Edits to a minibinder against a propanediol utilization protein

Target, a propanediol utilization protein from unclassified Elusimicrobiota: MQANISLGLIELSSIARGIETLDAMCKAAGVNPEVHQAISKGKYIIVVSGPLGEVESSLAKGAEIGGNAVLANHIIRNVHSGALAALNKKVKPASIEAVGIVETKEALPALFAADAAAKAAFVHVAEVNTGKGIGGKGYFTVVGEPGAVRTAVSAGVKAIGEDAVVSRIVIPNAHEHIGAAI

Starting binder, 63 residues: MTLLEKLMERFPGVPIAVQVFAIVRGIYGGPPEVDQDIEDAADDFMKDNADEIMEVYEEWKNQ

Co-folded model of the target and the binder:
Amino acid sequence: MQANISLGLIELSSIARGIETLDAMCKAAGVNPEVHQAISKGKYIIVVSGPLGEVESSLAKGAEIGGNAVLANHIIRNVHSGALAALNKKVKPASIEAVGIVETKEALPALFAADAAAKAAFVHVAEVNTGKGIGGKGYFTVVGEPGAVRTAVSAGVKAIGEDAVVSRIVIPNAHEHIGAAI
Amino acid sequence: MTLLEKLMERFPGVPIAVQVFAIVRGIYGGPPEVDQDIEDAADDFMKDNADEIMEVYEEWKNQ
Repeated sequence: MQANISLGLIELSSIARGIETLDAMCKAAGVNPEVHQAISKGKYIIVVSGPLGEVESSLAKGAEIGGNAVLANHIIRNVHSGALAALNKKVKPASIEAVGIVETKEALPALFAADAAAKAAFVHVAEVNTGKGIGGKGYFTVVGEPGAVRTAVSAGVKAIGEDAVVSRIVIPNAHEHIGAAI
Repeated sequence: MTLLEKLMERFPGVPIAVQVFAIVRGIYGGPPEVDQDIEDAADDFMKDNADEIMEVYEEWKNQ
């Protein structure tokens, strides 16, 4: 994915409806389907990329087709490069002082929240998990100075709302072995 | 696999913050910051599953 791009995120409670939604989104606008796959609990996730206008058109169509199967949908304007780099990938920090983790009920809100967190404070995004091995949930991990991590976690939670959050934790002074443990 | 990933695999219904709390406070002695309901759940989790949590820790440490 290229810098200064927008993302359209849509998560569906039905795999069949998800595939129909993906097809409609790709036909409706000039977007690139970066992620399109089933995850646990019979859910389907779609991440499209492109210029904001194309992403907006694509997601509007996706929400229409997805209908009552839509569990979450979000647009990220100019996605933060750190959040994008950590999408379903561990990005090791140079050092660890504080660690923050936010767990989300649906998978794709973790990416939306991670982007908001990374934009709110100078933190390193270590991971954004959008449904891999965690029962169709999501989470993100940030690392930095304690104040920055607290700010980033708060911003991520605010972006998706408390009802979307399963849990959150801040470790303000992580033990030297925490990096290997988490 | 990290220790957290092994714990999440063993305890798939337990919130991530509860499991991270167990690692930080239970194993390494650090002071995590969590909401009160998560702290209460983590205390119960550690109390009820201490032997199994330590088993997972030893397995991970020896890999």

The site combined strands of the target, including Val166 to Ile171, with its C-terminal segment. Binder helix 1 lay against target Ala181 and Ile182, helix 2 crossed target Ile169 and Ile171, and the following acidic loop reached target Arg150 and Arg168. All structures and outcomes here were computed, not measured, and may not reflect real binding.

The first design carried D35E, at a loop aspartate that formed a salt bridge with target Arg168. With this edit in the sequence, predicted affinity was lower. The variant had no reliable pose, so any strain from the longer side chain remained conjecture. The starting binder stayed the current lead.

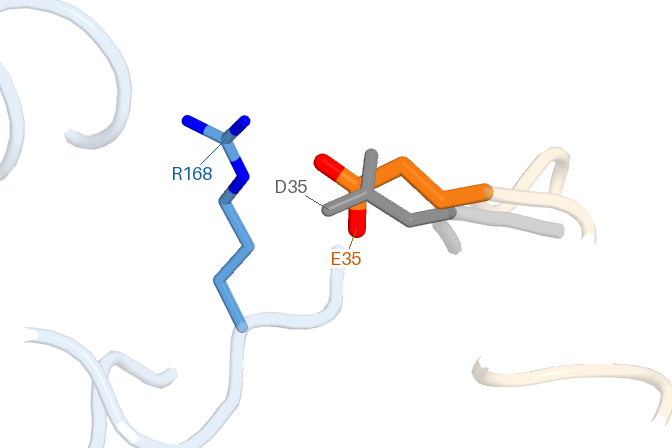
D35E on the earlier pose beside target Arg168, with the old side chain gray, the new one orange and target residues blue. In every panel, a dashed line is a polar contact in that particular model; the text follows the consensus of the predictions, so the two can differ.

D44Q neutralized a helix 3 aspartate that had no consistent contact with the target. Modelled in complex, the variant seemed a much stronger binder and became the current lead. Gln44 made no consistent contact either, so the contacts did not explain the gain.

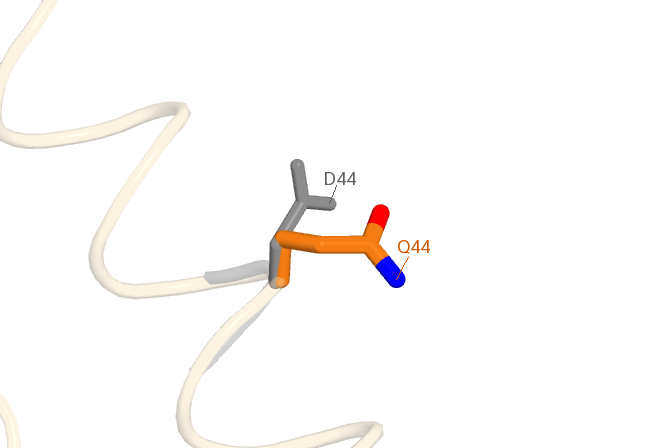
D44Q, with no target residue near enough to draw.

E5M replaced a helix 1 glutamate that paired with target Lys90 but also sat near the like-charged target Glu127. When it was introduced, the predicted complex was much weaker. Met5 found no stable partner, suggesting that the salt bridge was worth more than any relief from repulsion.

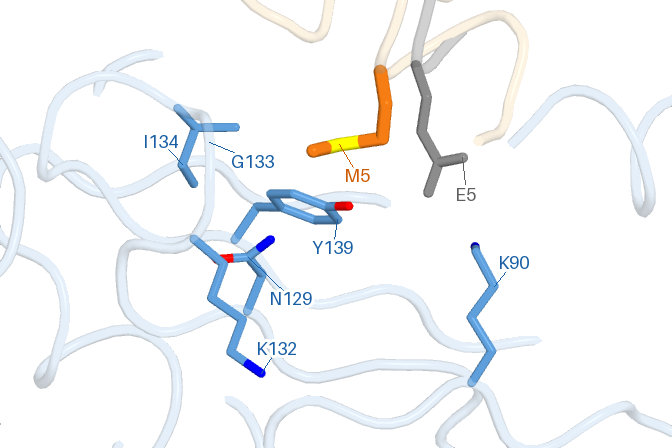
E5M among target residues including Lys90, Ile134 and Tyr139.

L4Y+E33P changed two residues with backbone hydrogen bonds to the target. Binder Leu4 bonded to target Ala181 and touched Ile182, while binder Glu33 bonded to target Val170, touched Pro172 and paired with Arg150. Against the current lead, this was predicted to be a much poorer binder. No dependable pose emerged. Proline lacks both a charge and an amide hydrogen, a plausible cost, but the edits were not separated.

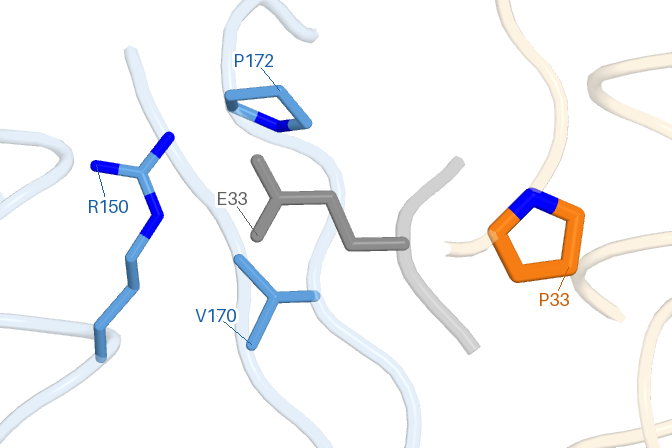
E33P on the earlier pose, with target Arg150, Val170 and Pro172.

V20T+F21Y added two hydroxyls to helix 2, where Val20 rested on target Ile169 and Ile171 and binder Phe21 grazed Ile169. Per the model, the pair probably enhanced recognition greatly, and both edits were carried forward. Thr20 kept only the Ile169 contact, and Tyr21 still just grazed that residue. These contacts did not account for the gain, and neither edit could be credited alone.

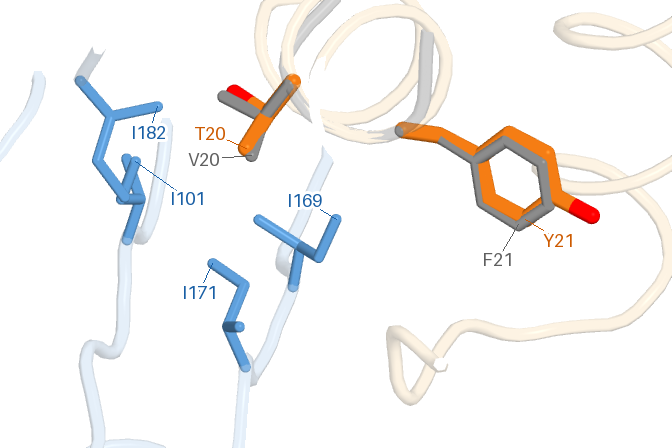
V20T+F21Y with target Ile101, Ile169, Ile171 and Ile182.

P31A replaced a loop proline that brushed target Pro172. With this edit made, the binder was expected to bind much worse. It could not be placed with confidence, and so light an original contact offered little explanation.

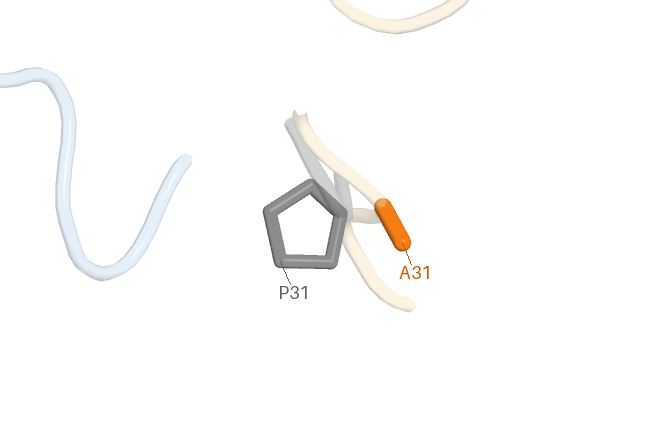
P31A on the earlier pose, with no target residue near enough to draw.

M8F+E33L altered Met8 in helix 1, then lying against target Tyr139, and the loop glutamate that engaged target Arg150, Val170 and Pro172. Once both were in the sequence, computed affinity was much lower. The pose was uncertain. Leucine could not have kept the salt bridge, though the bulkier, stiffer Phe8 may also have contributed.

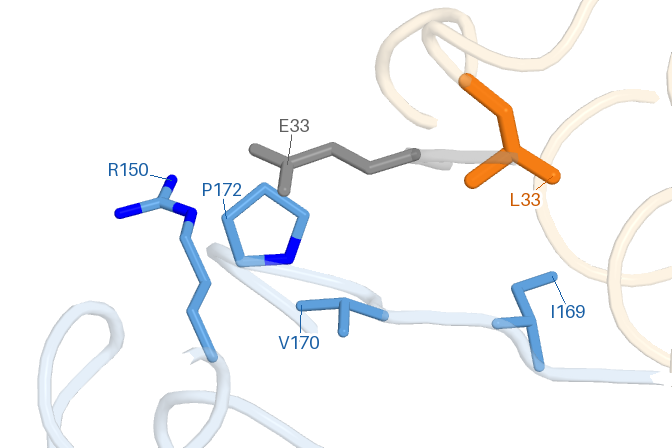
E33L on the earlier pose, with target Arg150, Ile169, Val170 and Pro172.

P15R put a long, positive side chain just before helix 2, where Pro15 leaned on target Val166. The modelled variant appeared a much weaker binder. It had no settled pose, perhaps because a compact, rigid residue was needed to position the start of the helix.

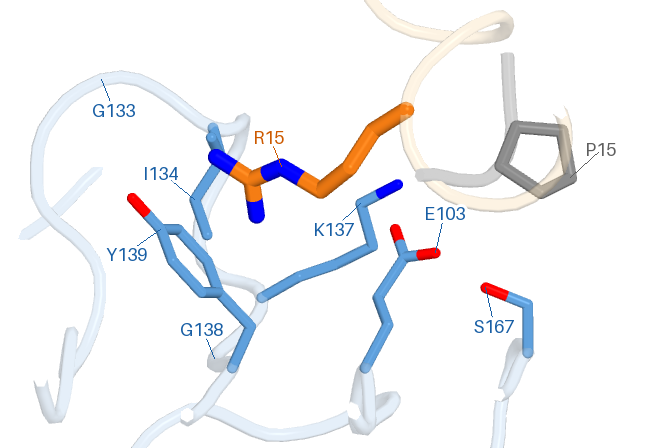
P15R on the earlier pose, among target residues including Glu103, Lys137 and Tyr139.

E33D kept the charge but shortened the side chain that reached target Arg150, at the residue whose backbone bonded to target Val170. On its introduction, the predicted complex was much weaker. No trustworthy pose was found. Charge alone seemed insufficient, and glutamate's length probably let it hold the salt bridge and the backbone bond at once.

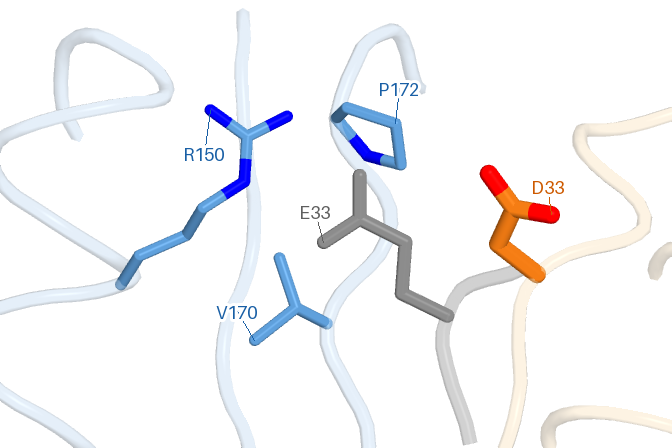
E33D on the earlier pose, with target Arg150, Val170 and Pro172.

Y28I+D35E changed a helix 2 tyrosine lying against target His177 and Ile178, along with binder Asp35, by then only skimming target Arg168. Relative to the current lead, the pair was predicted to leave a much poorer binder. Its placement was unresolved. Losing the broad aromatic ring may have cost packing, but D35E had already been unfavorable alone, so the share due to Y28I was unknown.

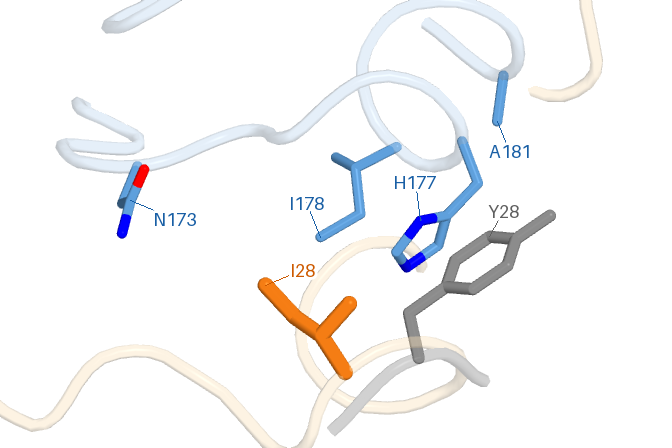
Y28I on the earlier pose, with target Asn173, His177, Ile178 and Ala181.

P15F swapped the loop proline on target Val166 for an aromatic residue. According to the model, this probably impaired recognition severely. The binder adopted a different pose, with Phe15 against target Val79, Ser81 and Leu84 and hydrogen bonded through its backbone to Ser81. As with arginine, a large side chain apparently could not stand in for proline, even with new contacts.

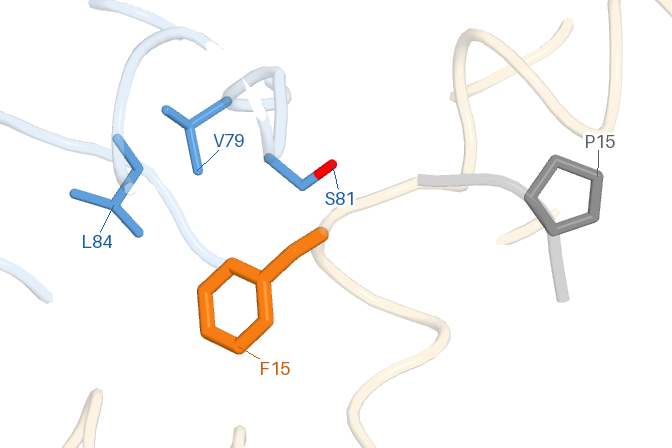
P15F with target Val79, Ser81 and Leu84, the old binder laid onto the variant's pose.

I16N made a helix 2 position polar. Ile16 had rested against target Glu103 and Tyr139, with a hydrogen bond from its backbone to Glu103. With the edit made, binding was expected to be much worse. The model gave no firm pose. Asparagine likely lacked the nonpolar surface to cover the tyrosine ring, and its amide would be costly to bury.

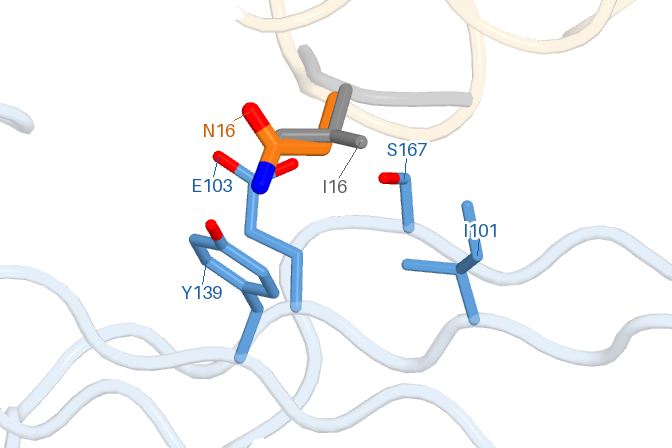
I16N on the earlier pose, with target Ile101, Glu103, Tyr139 and Ser167.

V24K replaced a helix 2 valine in contact with target Ile171 and Ile178. With lysine there, predicted affinity was much lower. There was no reliable pose to inspect, but forcing a long, charged side chain between two isoleucines was a likely cause.

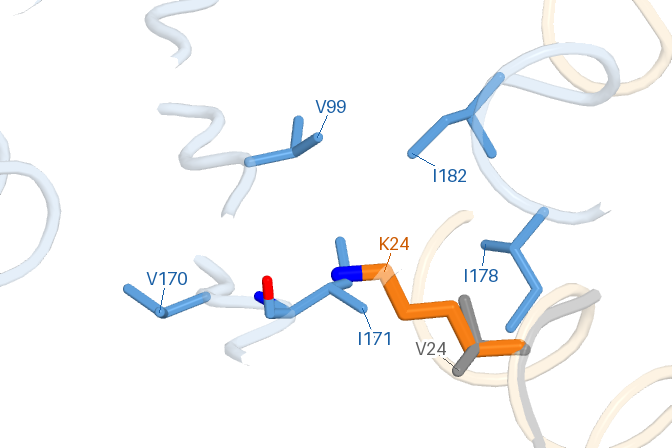
V24K on the earlier pose, among target residues including Ile171, Ile178 and Ile182.

E5F returned to the helix 1 glutamate that bridged to target Lys90 near target Glu127. In the modelled complex, the variant seemed a much weaker binder. Phe5 lay on target Gly133. Elsewhere, binder Thr2, Pro12 and Asp35 gained contacts with target Ala181, Lys137 and Arg150, respectively, while binder Pro15, Ala17 and Ile23 lost packing against target Val166, Ser167 and Ile182. Both nonpolar replacements at position 5 had removed the Lys90 salt bridge, the simplest shared explanation.

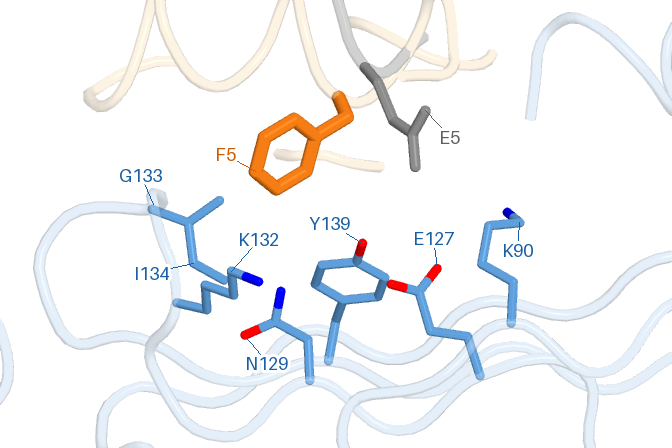
E5F among target residues including Lys90, Glu127 and Gly133.

P31E added an acid to the loop, in place of the proline that brushed target Pro172. When it was introduced, the predicted complex was tighter, and this design became the current lead. Glu31 touched Pro172 just as lightly, while binder Trp60 gained contact with target Ala180 and binder Ile23 lost target Ile182. Since alanine and glutamate both removed the ring, rigidity alone could not explain their opposite outcomes. Negative charge may have suited a loop facing target arginines, though Glu31 showed no salt bridge.

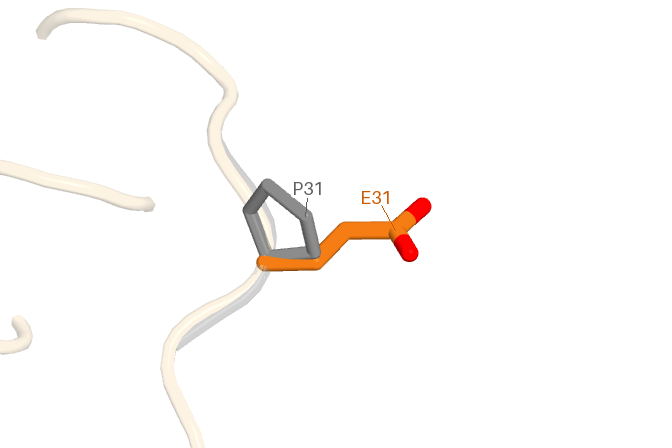
P31E, with no target residue near enough to draw.

I16V trimmed one carbon from the helix 2 isoleucine, which now touched target Ile101, Glu103 and Tyr139. Per the model, recognition was probably about the same, and the current lead was retained. Val16 kept the backbone bond and packing with Glu103 but lost the other two contacts, and binder Thr2 picked up target Ala181. Set beside I16N, this suggested that nonpolar character mattered more than exact size.

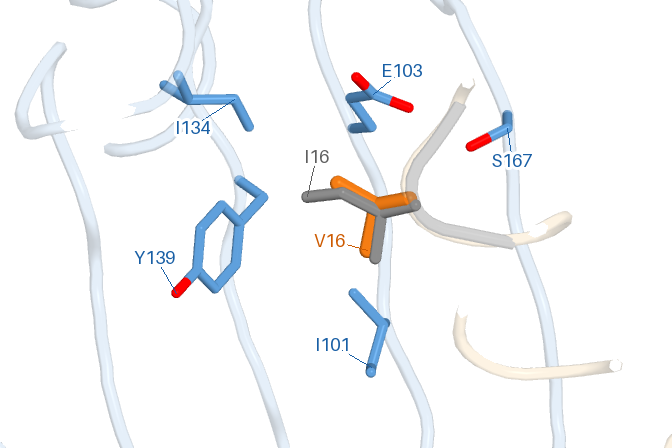
I16V among target residues including Ile101, Glu103 and Tyr139.

The best design overall carried V20T+F21Y+P31E+D44Q. It had a confidently modelled interface and was predicted to bind much better than the start.

Final binder: MTLLEKLMERFPGVPIAVQTYAIVRGIYGGEPEVDQDIEDAADQFMKDNADEIMEVYEEWKNQ

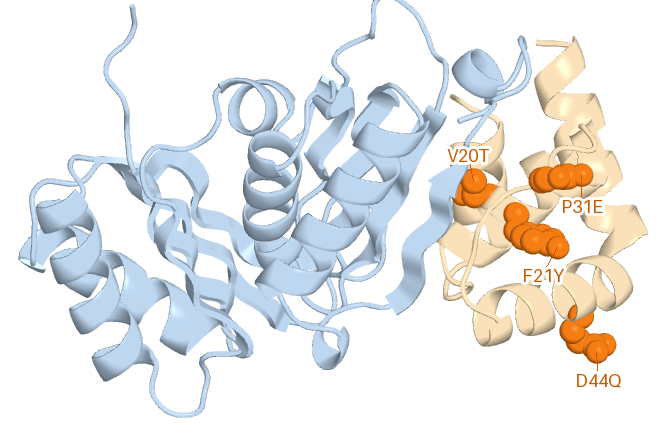
The final complex, with the target pale blue, the binder pale orange and side chains that differ from the start as orange spheres.

Taken together, the predictions favored a binder that laid a largely nonpolar helix 2 across the target. That meant isoleucine or valine at 16 by target Glu103, and valine rather than lysine at 24 against target Ile171. Binder Ala17 and Thr20 covered target Ile169, and binder Tyr28 met target His175, His177 and Ile178. Binder Leu3 and Leu4 made backbone bonds to target Ala181, with binder Trp60 packed alongside, though none of these six positions was edited alone.

Around that core, the predictions favored binder Glu5 for target Lys90, full-length Glu33 for target Arg150, the shorter Asp35 for target Arg168, and proline at 15. They also favored binder Glu31, Gln44 and the Thr20 and Tyr21 pair, for reasons the contacts left open. They argued against nonpolar residues at 5, bulk at 15, a polar amide at 16, positive charge at 24, alanine at 31, and changing the length of the acids at 33 and 35.